Fitting a minibinder to a dTTP/UTP pyrophosphatase

A protein surface that mixes charged side chains, hydrophobic ones and exposed backbone sets a binder a chemical problem: each polar group it covers loses contact with water and may need a new partner. This dTTP/UTP pyrophosphatase from Gammaproteobacteria offered such a surface, made of a helix, a strand and nearby loops. All structures and binding changes described here were predicted by computation, and none was observed in an experiment.

The target sequence: MTNALVLASASPRRLELLTQIGINAIVQPADIDESPRSGESGKALVKRLARSKCESVESEMPVLAADTVVVRGSRVYGKPMNQAHGVDMLLSLSRAEHTVITSVCVKSEEHIHVSTVESNVTFTHIDEHTANRYWNTGEPLGKAGSYAIQGLGAVFVERLKGSYSNVVGLPLFETAQLLSKVGLDCFAEKSCE

The starting binder, 63 residues long: MYQMTRSELRQFLAEFAEFRRNHPDVKLVLRDLGDNRYEALGYRLERGEWRPFMVIRFRLVED

The binder laid its first helix against the target's P12, L15 and E16, and paired its fourth strand with the backbone of the target's V27. Each mutant was built on the best design so far, called the reference, and compared with it. Mutated positions always belong to the binder.

The first mutant combined Q to K at position 11, E to K at 15, F to Q at 19 and P to Y at 52. Q11 had rested on the target's L141, E15 on its P12 with salt bridges to R13 and K143, and F19 on its L15 and E16, while P52 had no stable contact. The predicted binding outlook was strongly negative, and the reference stayed. No reliable pose emerged. A lysine facing two positive residues is a plausible culprit, but four simultaneous mutations left the blame unassigned.

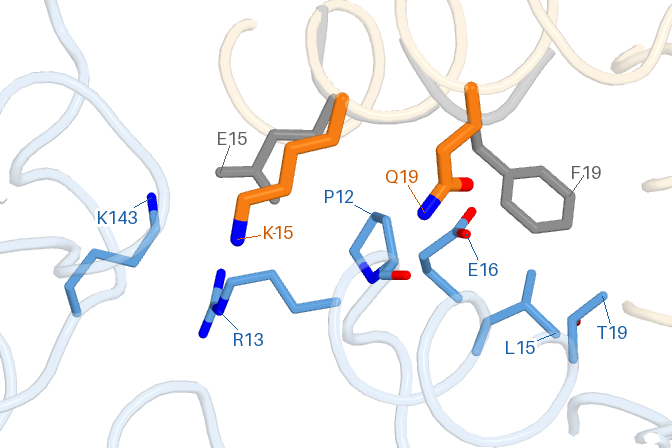
E to K at 15 and F to Q at 19, overlaid on the earlier pose near the target's R13, L15, E16 and K143, with old side chains gray, new ones orange and target residues blue. The close-ups each come from a single predicted structure, whose polar contacts are dashed; the text goes by what most predictions agree on, which may be fewer bonds.

Next came H to Y at position 23, in the loop after the first helix. The histidine had hydrogen bonded to the target's E16 and touched T19. With tyrosine in place, predicted binding rose, and this mutant became the reference. The ring lay against both residues, the binder's N22 now hydrogen bonded to E16, and its F19 reached the target's T19. Better coverage of the target helix probably outweighed the contacts with A10 and D31 that the binder's N-terminus lost.

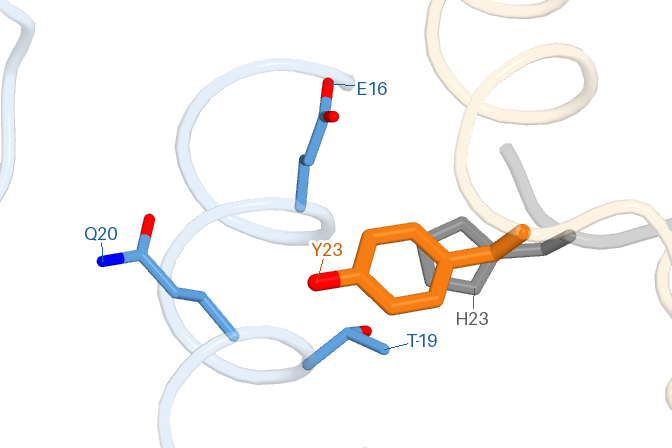
H to Y at 23, beside the target's E16, T19 and Q20.

R to L at position 44 changed a third-strand residue that had leaned on the target's N24 and hydrogen bonded to the backbone of A25. In this binder, the mutation sharply reduced predicted binding and was dropped. Leucine made no lasting contact with the target, likely because it has neither the reach of arginine nor a side-chain hydrogen bond donor.

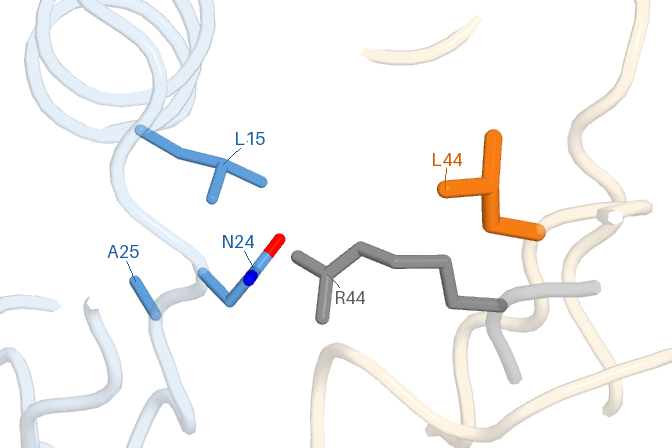
R to L at 44, near the target's N24 and A25.

Another mutant carried Q to E at position 11, E to K at 15, F to H at 19 and P to Q at 52. Q11 had grazed the target's loop around L141, and P52 its I26. E15 had held its salt bridges, and F19 had covered the target's L15, E16 and T19. With these made, binding was expected to be far poorer, so none was kept. The model again found no convincing pose. This set shared the charge reversal at 15 and the loss of F19 with the first mutant, without separating their effects.

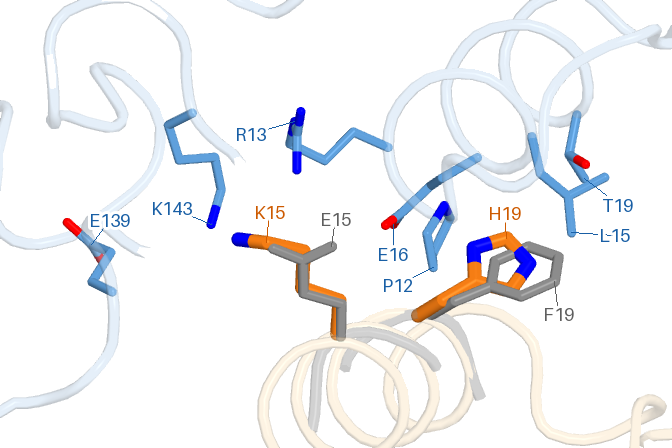
F to H at 19 and E to K at 15, overlaid on the earlier pose by the target's R13, L15, E16 and K143.

A to R at position 14 lengthened a helix residue that had no regular partner on the target. The predicted outlook was neutral, leaving the reference unchanged. The arginine reached the target's G138 but formed no salt bridge, and a peripheral touch was apparently worth little.

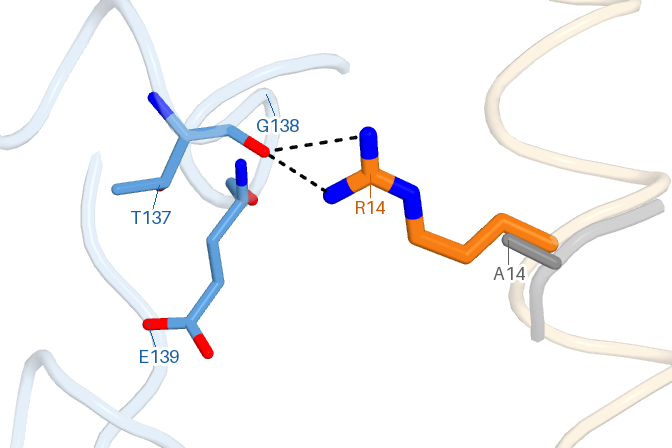
A to R at 14, near the target's T137, G138 and E139.

D to P at position 32 altered the second strand, at a spot with no consistent target contact. With proline there, modelled binding stayed about level, and the mutation was not adopted. Proline also stayed clear of the target, which probably explains the indifference.

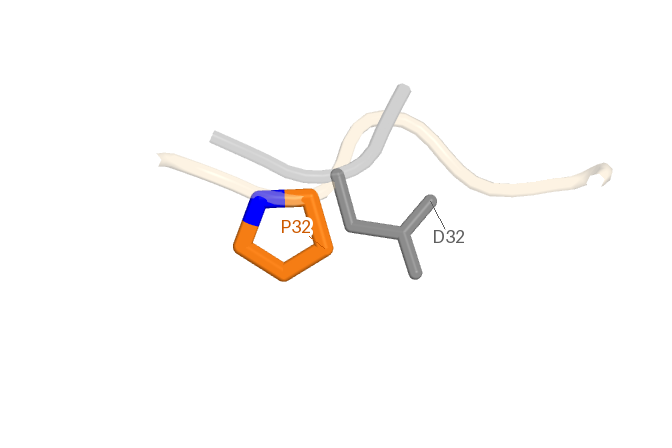
D to P at 32, with no target residue close enough to draw.

Y to D at position 2 replaced a first-strand tyrosine that only brushed the target's A10 and D31. The mutation did not appreciably alter predicted binding and was set aside. It put a negative charge near the target's D31, but any repulsion seemed minor, perhaps because the chain end could move away.

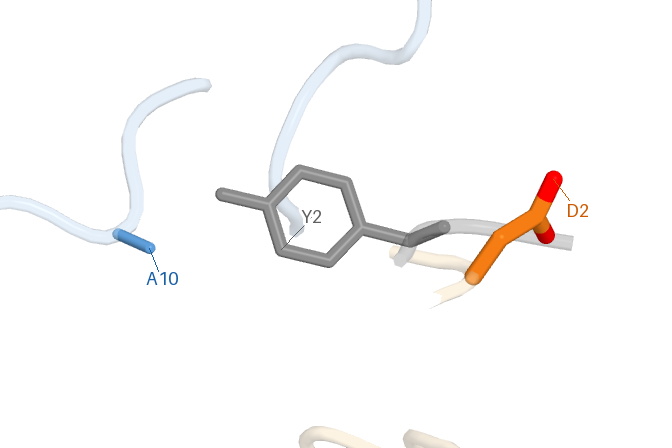
Y to D at 2, near the target's A10.

E to A at position 15 shortened the residue that sat on the target's P12 and paired with R13 and K143. Binding was predicted to be much poorer, and the glutamate stayed. Alanine still touched P12, but both salt bridges vanished, and a new hydrogen bond from the binder's Q11 to the backbone of the target's G142 did not compensate. This single mutation pointed to the carboxylate as the valuable part.

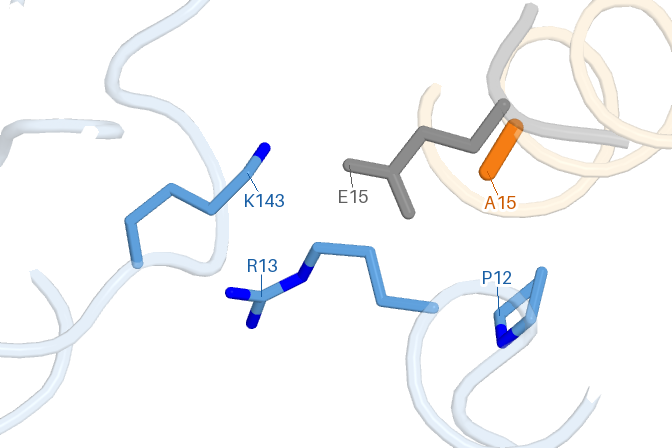
E to A at 15, facing the target's P12, R13 and K143.

F to D at position 16 changed a helix residue in only faint contact with the target's P12. The computed outlook was strongly negative, and the mutant was discarded. It had no dependable pose. So faint a contact does not explain the loss; the phenylalanine may instead have supported the binder's own core, where a charge would be costly.

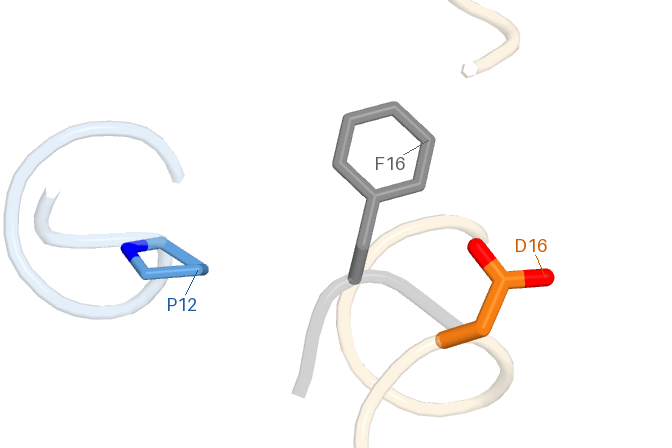
F to D at 16, overlaid on the earlier pose near the target's P12.

E to R at position 15 swapped the partner of the target's R13 and K143 for a positive residue. With arginine in place, predicted binding fell steeply, so the reference stood. The binder could not be placed with confidence, consistent with attraction having turned into repulsion.

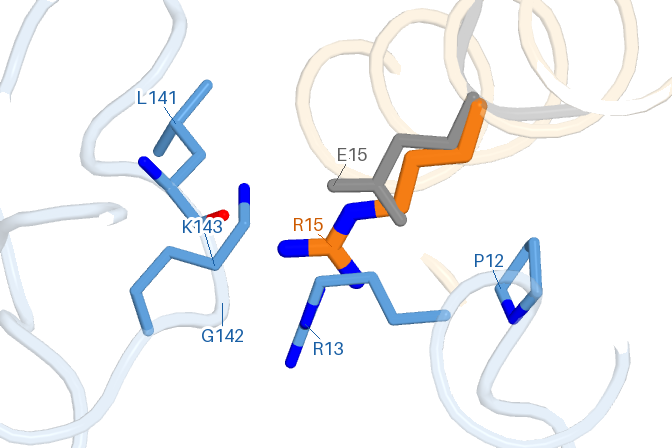
E to R at 15, overlaid on the earlier pose by the target's P12, R13 and K143.

F to W at position 12 enlarged a helix residue that lay against the target's P12. In this binder, the mutation boosted predicted binding, giving a new reference. Tryptophan kept the proline contact and added a hydrogen bond to the backbone of the target's A10. Its ring NH, which phenylalanine lacks, likely let one side chain serve both a nonpolar surface and a polar group.

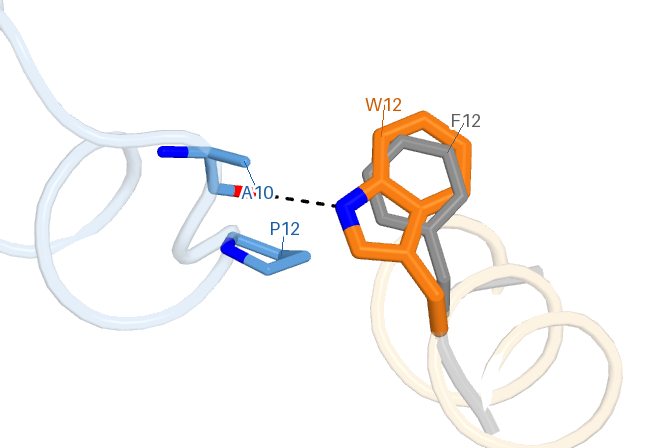
F to W at 12, beside the target's A10 and P12.

The next mutant joined Y to I at position 2, M to W at 4, R to V at 51 and V to R at 55. Y2 had been touching the target's A10, and V55 had skimmed V27 and P29, while the other two had no settled contact. With all four made, binding was predicted to be better, and they entered the reference together. I2 rested on the target's P29, W4 grazed A10, and V51 made no stable contact. The backbone of R55 hydrogen bonded to the target's V27, which the binder's I56 now also touched. A snugger fit along the strand may have helped, but no single mutation could be credited.

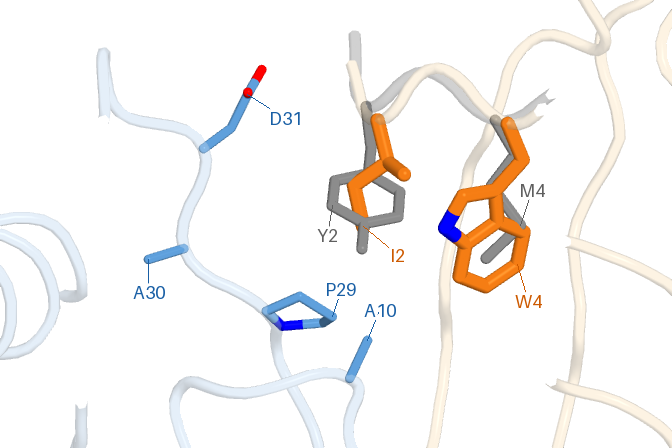
Y to I at 2 and M to W at 4, near the target's A10, P29 and D31.

E to L at position 15 put a hydrophobic residue where glutamate had contacted the target's P12, R13 and K143. The predicted outlook was strongly negative, and leucine was rejected. No trustworthy pose was found. As with alanine, nonpolar contact apparently could not replace the charge pairing.

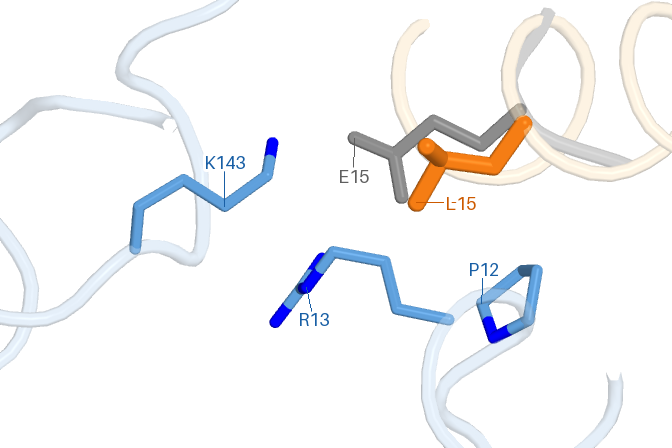
E to L at 15, overlaid on the earlier pose by the target's P12, R13 and K143.

E to R at position 15 was then tried on the updated reference, where the glutamate still bridged the target's R13 and K143. With it in place, modelled binding fell far, and it was not kept. The binder took a different pose, with arginine touching the target's L15 and hydrogen bonding to N24 and the backbone of A25. Those contacts belonged to a displaced binder and evidently did not replace the salt bridges.

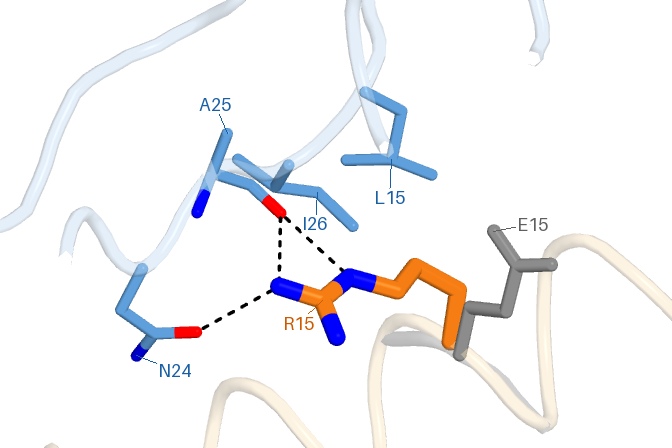
E to R at 15, with the old binder overlaid on the new pose near the target's L15, N24 and A25.

A further mutant combined A to E at position 17, R to D at 47, W to D at 50 and R to V at 55. Only R55 had held a steady contact, through its backbone to the target's V27. The set left predicted binding essentially unchanged and was not carried forward. The new acidic residues found no target partners, and the binder's Y23 lost contact with the target's E16. Valine kept the bond to V27, suggesting that this pairing did not depend on arginine.

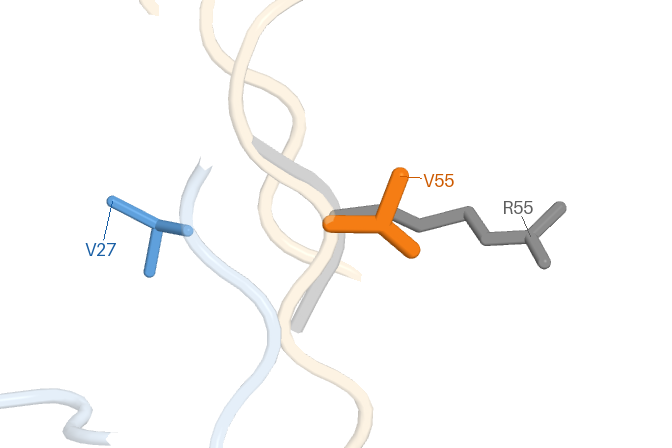
R to V at 55, alongside the target's V27.

The best design overall carried Y23, W12 and the group of I2, W4, V51 and R55. It was predicted to bind far better than the starting binder, with a confidently modelled interface.

Its sequence: MIQWTRSELRQWLAEFAEFRRNYPDVKLVLRDLGDNRYEALGYRLERGEWVPFMRIRFRLVED

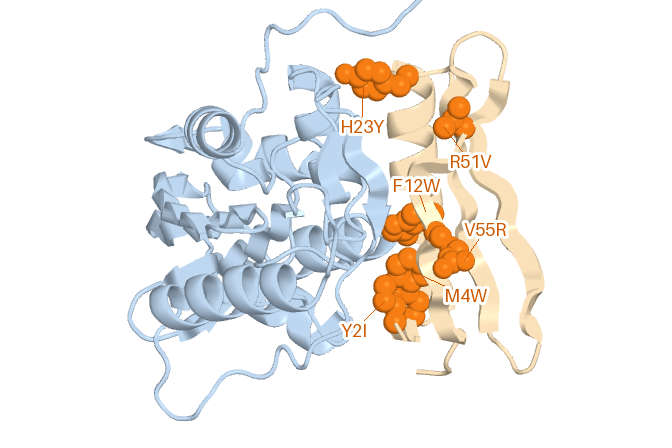
The final complex, with the target pale blue, the binder pale orange and side chains that differ from the start as orange spheres.

The predictions favored, above all, a glutamate at binder position 15 to meet the target's R13 and K143. They favored tryptophan at 12, covering the target's P12 and bonding to the backbone of A10, tyrosine at 23 over its E16 and T19, and arginine at 44 reaching its A25 backbone. F19 lay across the target helix, although it was never tested alone. Along the target's V27 and P29, the best design used backbone pairing from positions 53 and 55 and hydrophobic side chains at 2, 53, 54 and 56. The predictions argued against positive or nonpolar residues at 15, leucine at 44 and aspartate in place of F16, and they showed little reward for the mutations tried at outlying positions such as 14 and 32.